Biochemist: How does an antibody grip a patch that mixes greasy side chains with polar ones and backbone groups, all of which must give up water on contact? That is the problem on this UPF0033 domain-containing protein from Sulfolobaceae.

Target: MKIVVDLIGLCCSVPQMIVYSKLKKMKDTDLLEIIVEKNSSQDRDVINVIQHFNVYVETEFLDDKVIYRVRKMT

Starting Fv: VH: QVQLKESGPGLVAPSQSLSITCTVSGLSLSINNINWVRQPPGKGLEWLGMIATKGKAYYNSTLKSRLSISKDNSKSQIFLKMNSLQTIDDARYYCVRLNIIYNSLDYWGQGTLVTVSA VL: QAVVTQESALTTSPGETVTLTCRSSTGAVSTGQRANWVQEKPDHLFTGLIGATNMPVPGVPARFSGSLIGDKAALTITGAQTEDEAIYFCALLEITYTVFGGGTKLTVL

Here is the predicted structure of the unmutated complex.
């Protein structure tokens, strides 16, 4: 299932808490698409959360945002 | 400053086992994937496997029965073991960091040469 | 398993633009294969150039760029220099495994 998490405009600890919760509940067949503000503290915080999971990440850089497309490694 | 350095036996007798250690500095193994790659003399690169951040290893399907990859995060070391070596296993063996966010095989060790003498 | 195919050799001249390609036997190369380009120089010096199809590794000269062209991944050197004479490997990153191409020997004359 494709799950889209748009974090644009969210601040503080909320983005990483949402991402952590989604990653923890992620099923093997899920695609998690995470949208963040490019080069923000939100971006760095989300990266730190993602790196602690056993996942495969496709990263797309846009002008003002970044999209992390995350799949579980089997 | 990031460095990866392989240490292996150099010479191995046929049918014996190979053990290589990759020692890493400037990176945390808890958030980085490390790959093993080899290059036979005068030939291209062959992916052997990788060990992911949580310690699960993945292997080249054609070599899986002979390979074991493990790590010790506290010592910043990754271990490659290969059984039943033959002369076709002559190669320079490398450890390589995959940056999982940027998907780049960016940091390479200098490699360690392994020769299987008949 | 997929087979990754590259040109065996290419020749260019200083200042010229040259493009190396990388094809997969299993179909078109997409951003999902996260194509990598790696340079080998003497003596066994490997340097990552491009990750995620088109993302230069920090410190890589600006003349190196990655892209998709048709069904293939591509490495373009815009304004080749004599020190670019090397072997270039493509790697396609699947979810649980990686496949290297055979490498392209680039000669700069």
């Amino acid at each position: 299932m494709k799950i889209v998490v748009d974090l644009i405009g969210l601040c503080c600890s909320v983005p990483q808490m949402i991402v952590y919760s989604k990653l923890k509940k992620m099923k093997d067949t899920d695609l998690l698409e995470i949208i963040v503000e490019k080069n923000s503290s939100q971006d760095r915080d989300v990266i730190n959360v993602i790196q602690h999971f056993n996942v495969y990440v496709e990263t797309e850089f846009l002008d003002d945002k970044v999209i992390y497309r995350v799949r579980k490694m089997t | 400053q990031v460095q990866l350095k392989e240490s292996g036996p150099g010479l191995v007798a046929p049918s014996q086992s190979l053990s290589i250690t990759c020692t890493v500095s400037g990176l945390s193994l808890s958030i980085n994937n490390i790959n093993w790659v080899r290059q036979p003399p005068g030939k291209g690169l062959e992916w052997l496997g990788m060990i992911a951040t949580k310690g699960k290893a993945y292997y080249n399907s054609t070599l899986k029965s002979r390979l074991s990859i493990s790590k010790d995060n506290s010592k910043s070391q990754i271990f490659l073991k290969m059984n039943s070596l033959q002369t076709i296993d002559d190669a320079r063996y490398y450890c390589v960091r995959l940056n999982i966010i940027y998907n780049s095989l960016d940091y390479w060790g200098q490699g360690t040469l392994v020769t299987v003498s008949a | 398993q997929a087979v990754v195919t590259q040109e065996s050799a290419l020749t260019t001249s200083p200042g010229e633009t040259v493009t190396l390609t990388c094809r997969s036997s299993t179909g078109a190369v997409s951003t999902g294969q996260r194509a990598n380009w790696v340079q080998e120089k003497p003596d066994h010096l490997f340097t990552g150039l491009i990750g995620a199809t088109n993302m230069p590794v920090p410190g890589v000269p600006a003349r190196f760029s990655g892209s998709l062209i048709g069904d293939k991944a591509a490495l373009t050197i815009t304004g080749a220099q004599t020190e670019d004479e090397a072997i270039y490997f493509c790697a396609l990153l699947e979810i649980t495994y990686t496949v290297f191409g055979g490498g392209t020997k680039l000669t700069v004359l």

Structural biologist: The site spans a helix, nearby strands and loops. Residues marked HC or LC belong to the antibody's heavy or light chain, numbered sequentially along each. All structures are computed, and every verdict on binding is a prediction from a modelled interface, not a measurement.

Biochemist: Take HC I100S/N103D, in CDR-H3. I100 rests against target Q51, and N103 hydrogen-bonds to the backbone of target V57.

Structural biologist: A large predicted loss against the start. The mutant cannot be placed reliably, so its contacts are unknown. Serine offers less packing surface and aspartate cannot donate a hydrogen bond, but either change could be responsible.

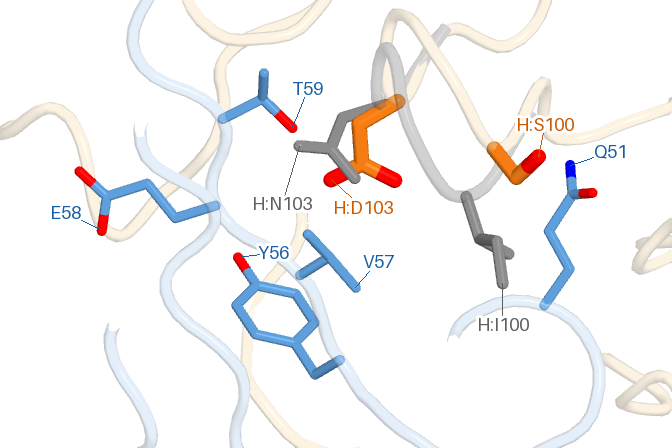
HC I100S/N103D overlaid on the starting pose near target Q51 and V57, with old side chains gray, new ones orange and target residues blue. In every panel, a dashed line is a polar contact in that particular model; some don't hold up in repeat predictions, and the text doesn't count them.

Biochemist: What about HC I31L? That CDR-H1 isoleucine lies against target Q51 and H52.

Structural biologist: Predicted binding is about the same, so the start stays. Leucine meets the same residues with similar size and greasiness.

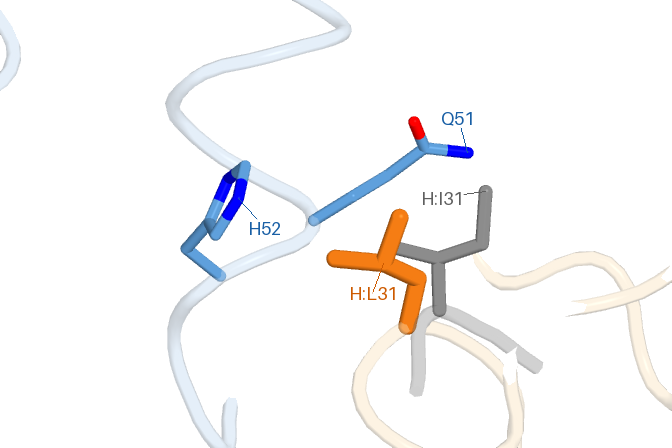
HC I31L beside target Q51 and H52.

Biochemist: And HC A52L, in CDR-H2, where alanine only grazes target N54?

Structural biologist: It is expected to be a stronger binder and becomes the running best. Leucine packs against target N54 and M73, while HC T53 and the HC K54 backbone gain hydrogen bonds to target N54. The larger side chain probably fills spare room and settles the loop.

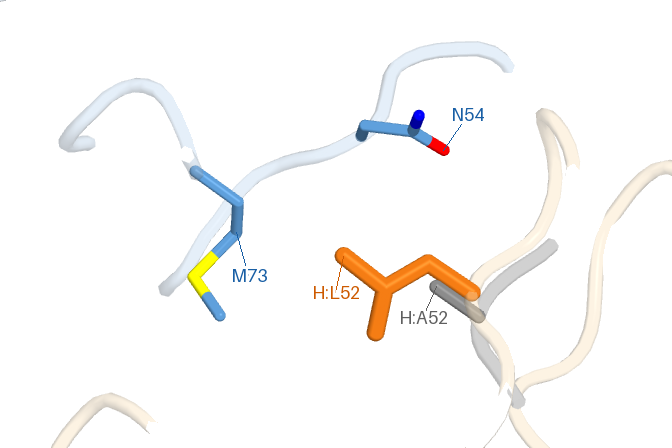
HC A52L with target N54 and M73.

Biochemist: HC Y102N replaces a ring that leans on target F61.

Structural biologist: The calculation strongly disfavors it and yields no trustworthy arrangement of the complex. Asparagine may suit this spot in the loop poorly, but there are no contacts to show why.

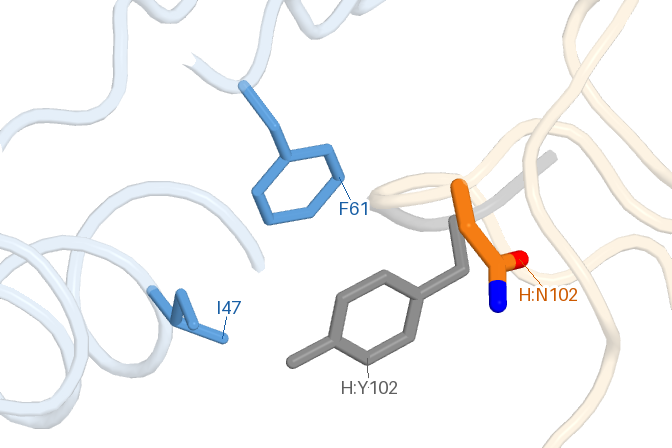
HC Y102N near target I47 and F61.

Biochemist: How does HC I31T fare, again at the contact with target Q51 and H52?

Structural biologist: A predicted gain, and it is carried forward. Threonine keeps the same partners, so the contacts alone don't explain it. A smaller, partly polar side chain may suit these polar neighbors better than isoleucine or leucine.

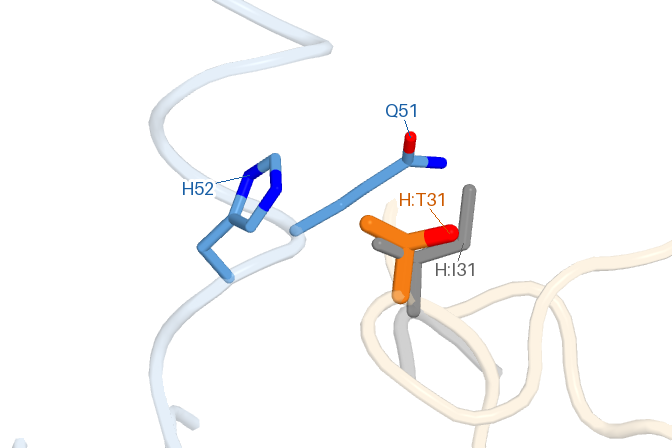
HC I31T beside target Q51 and H52.

Biochemist: Next door is HC S30T. The serine just brushes target Q51 and H52.

Structural biologist: The prediction hardly moves, and serine stays. Threonine is equally peripheral, so its extra methyl presumably has little to touch.

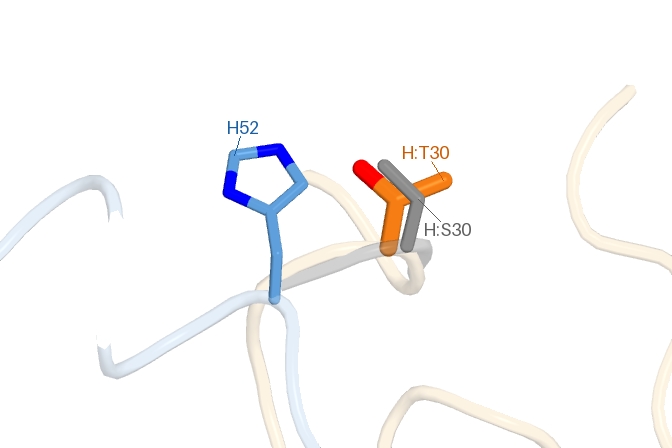
HC S30T near target H52.

Biochemist: Consider HC L52F/I101V. L52 contacts target N54 and M73. I101 nestles among target I47, I50, Q51 and Y68, with its backbone hydrogen-bonded to target T59.

Structural biologist: This mutant is expected to be a much weaker binder than the running best. Phenylalanine keeps leucine's partners, but valine retains only target I47 and the backbone bond. HC T53 and K54 also lose contacts with target F53 and N54, despite new hydrogen bonds elsewhere. Valine may underfill its patch, or the ring may displace CDR-H2; the pair can't tell us which.

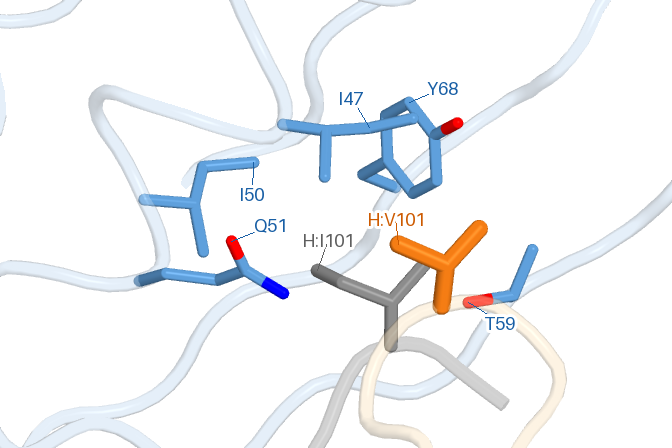
HC I101V among target I47, I50, Q51, T59 and Y68.

Biochemist: Then HC T31I/T53S? T31 touches target Q51 and H52, and T53 hydrogen-bonds to the backbone of target F53.

Structural biologist: It is disfavored by the calculation. Isoleucine keeps the same partners, while serine loses the bond and only skims the target. Threonine's methyl may help aim its hydroxyl, though undoing the earlier gain at HC 31 could account for the loss by itself.

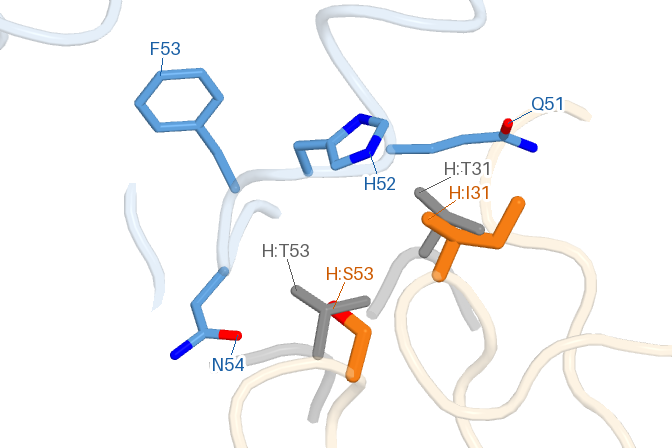
HC T31I/T53S with target Q51, H52, F53 and N54.

Biochemist: HC K54R/LC G32K involves both chains. The lysine lies along target H52 and N54, with a backbone bond to the latter, and the glycine's backbone hydrogen-bonds to target Y56.

Structural biologist: The calculation favors it, and both changes join the running best. Arginine keeps the backbone bond, hydrogen-bonds to the backbone of target H52, and lies against target F53 and N54. LC K32 gives up glycine's bond and sits loosely by target Y56 and E58, while LC I95 loses touch with target M73. Arginine's reach or lysine's charge near the glutamate could help, but neither is isolated.

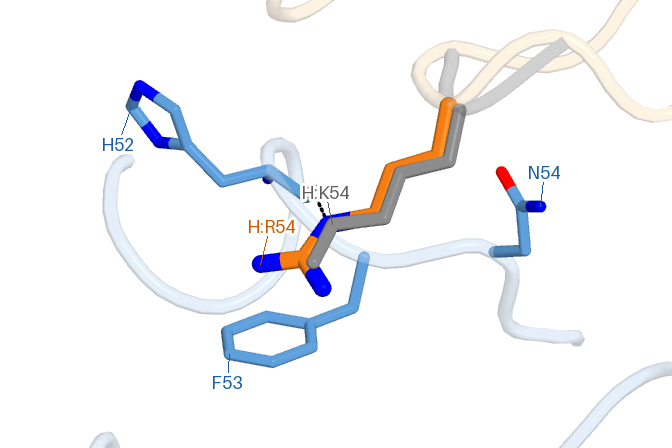
HC K54R with target H52, F53 and N54.

Biochemist: What happens with HC T53A/Y58F? T53 now hydrogen-bonds to target N54 and the backbones of target Q51 and F53. Y58 touches target M73 and bonds to the backbone of target T74.

Structural biologist: The predicted loss is large. Alanine keeps only its backbone bond to target N54, and phenylalanine only the M73 contact. Both hydroxyls are gone, probably leaving their partners unsatisfied.

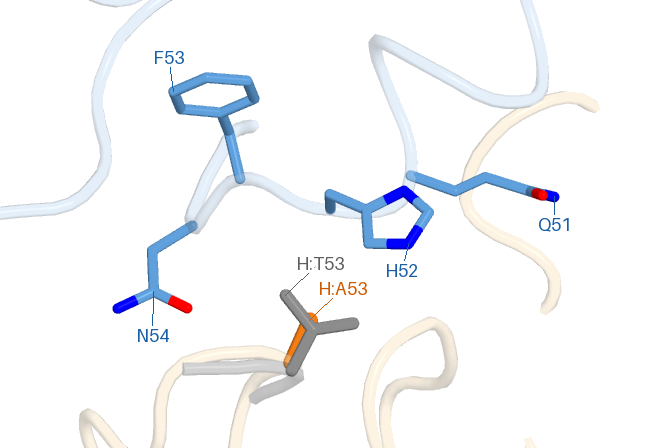
HC T53A, from the paired mutant, with target Q51, H52, F53 and N54.

Biochemist: And HC T53A alone, at that same web of bonds to target Q51, F53 and N54?

Structural biologist: It is expected to be a weaker binder, though less severely than the pair. Again only the backbone bond survives, which suggests that the threonine side chain helps fasten CDR-H2 where the target helix ends.

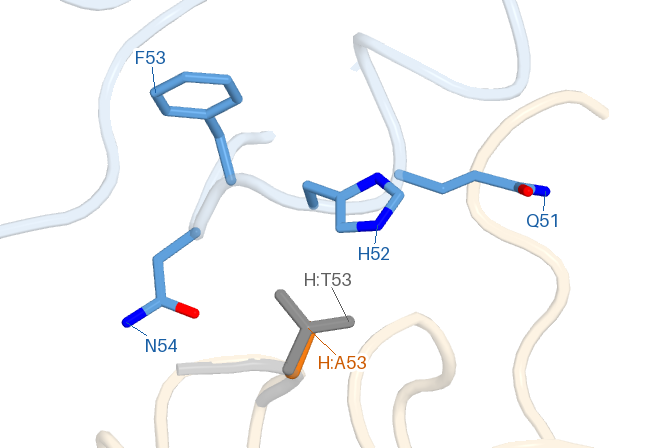
HC T53A alone with target Q51, H52, F53 and N54.

Biochemist: And HC Y58F alone, where tyrosine meets target M73 and T74?

Structural biologist: Also a predicted loss, milder than the pair's. The ring stays against target M73, but the bond to T74 disappears, and a new contact between HC K56 and target T74 doesn't compensate. Each hydroxyl seems to contribute, so both stay.

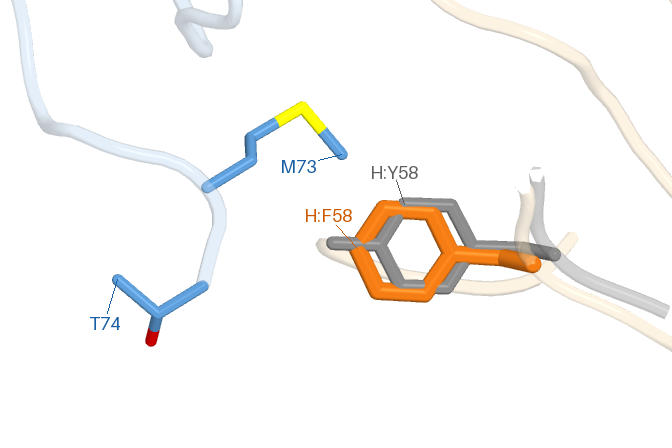
HC Y58F beside target M73 and T74.

Biochemist: On the light chain there is LC R34H/L93R. R34 rests against target Y56, and L93 has no lasting contact with the target.

Structural biologist: The calculation sees little difference, and neither change is kept. Histidine hydrogen-bonds to target Y56 and lies against it and E58, while LC R93 finds no stable partner. The new contacts may be worth little, or the other change may offset them.

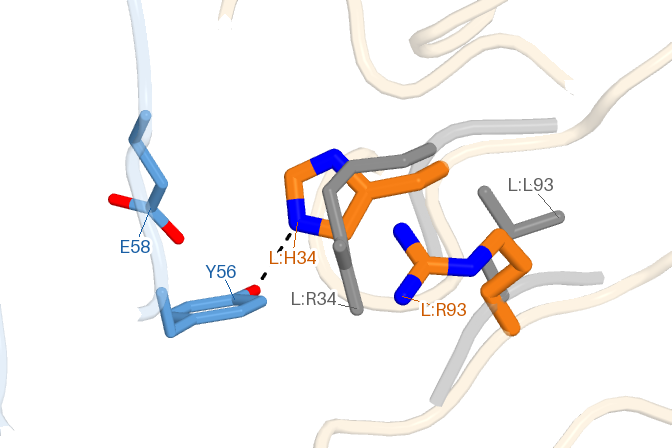
LC R34H/L93R near target Y56 and E58.

Biochemist: What of HC K56Q/I100H? K56 is at the fringe of target N54 and T74, and I100 sits against target Q51.

Structural biologist: It is heavily disfavored, with no dependable model of the bound state. Both mutants that replace HC I100 fare this way, hinting that its aliphatic shape matters, but each carries a second change.

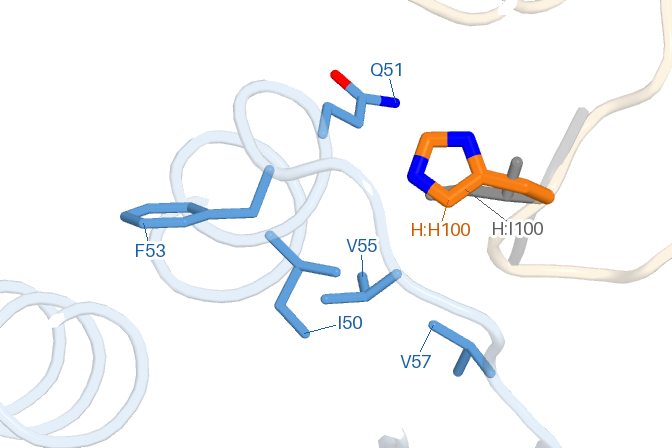
HC I100H near target I50, Q51, F53, V55 and V57.

Biochemist: Take HC G55D/LC R34H. The glycine hardly reaches target N54, and the arginine rests against target Y56.

Structural biologist: A predicted gain, making this the running best. Histidine again stacks up contact and a hydrogen bond with target Y56, while aspartate stays marginal to target N54. LC K32 forms a salt bridge with target E58 in this model. Histidine's bond is a tempting explanation, but it also appears in the neutral mutant, and aspartate could act through charge or loop shape.

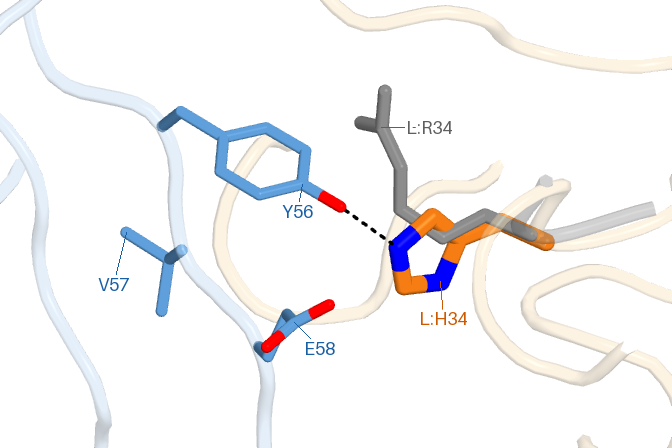
LC R34H with target Y56, V57 and E58.

Biochemist: How about HC Y102T, again replacing the ring against target F61?

Structural biologist: Predicted binding is roughly unchanged, and tyrosine stays. Threonine makes no persistent target contact, and HC I101 slips away from target I50 and Q51, so the contacts don't explain the tolerance. The ring appears dispensable here. Asparagine's large penalty may reflect loop conformation, although it arises in an earlier design.

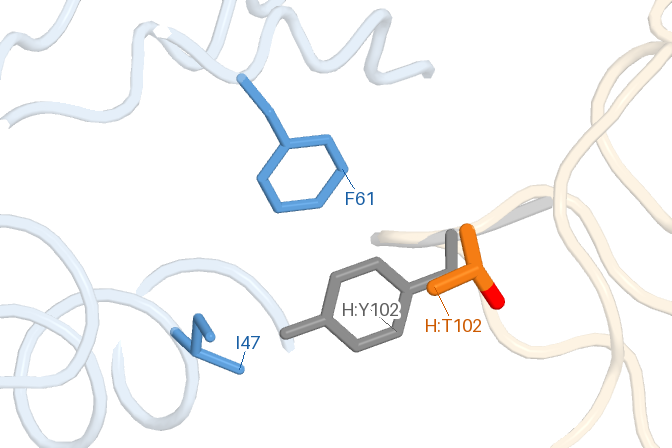
HC Y102T near target I47 and F61.

Biochemist: And HC T31I/Y58R? T31 contacts target Q51 and H52, while Y58 touches target M73 and bonds to the T74 backbone.

Structural biologist: This one is expected to be a weaker binder. Isoleucine keeps the same partners. Arginine preserves the bond but leaves target M73, which HC M50 now touches. Losing the ring may cost something, but the return to isoleucine is a plausible cause too.

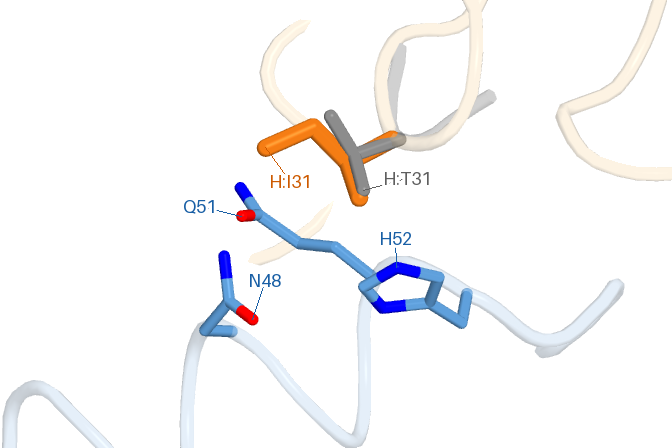
HC T31I near target N48, Q51 and H52.

Biochemist: Which design comes out best overall?

Structural biologist: The one carrying HC I31T/A52L/K54R/G55D and LC G32K/R34H. It is expected to be a much stronger binder than the start, and its interface is modelled with confidence.

Final Fv: VH: QVQLKESGPGLVAPSQSLSITCTVSGLSLSTNNINWVRQPPGKGLEWLGMILTRDKAYYNSTLKSRLSISKDNSKSQIFLKMNSLQTIDDARYYCVRLNIIYNSLDYWGQGTLVTVSA VL: QAVVTQESALTTSPGETVTLTCRSSTGAVSTKQHANWVQEKPDHLFTGLIGATNMPVPGVPARFSGSLIGDKAALTITGAQTEDEAIYFCALLEITYTVFGGGTKLTVL

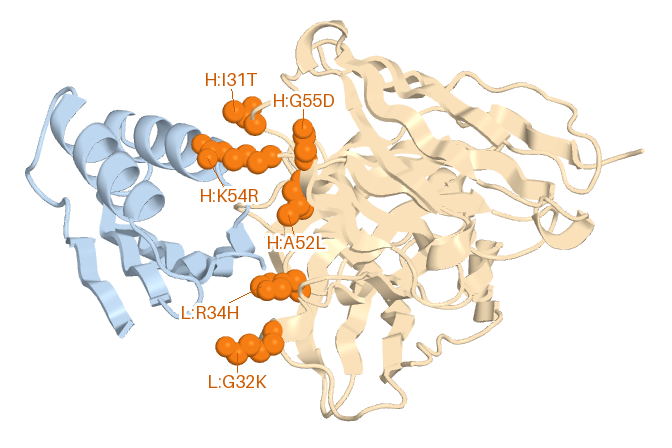
The whole final complex, with the target pale blue, the binder pale orange and side chains that differ from the start as orange spheres.

Biochemist: So what does this target want from a binder?

Structural biologist: The predictions favor close packing combined with hydrogen bonds to the target's backbone. The clearest evidence is for a small, partly polar threonine at HC 31 against target Q51 and H52, leucine at HC 52 against target N54 and M73, threonine at HC 53 bonding to target F53 and N54, and tyrosine at HC 58 bridging target M73 and T74.

With less certainty, since these change only in pairs, they favor keeping aliphatic HC I100 and I101 against the target helix and HC N103 at the target V57 backbone. The same caution applies to long, basic HC R54 by target H52, acidic HC D55, basic LC K32 by target E58, and LC H34 bonding to target Y56.

They disfavor stripping the hydroxyls from HC 53 or 58, returning to a purely greasy side chain at HC 31, and placing asparagine at HC 102, where either tyrosine or threonine is predicted to serve.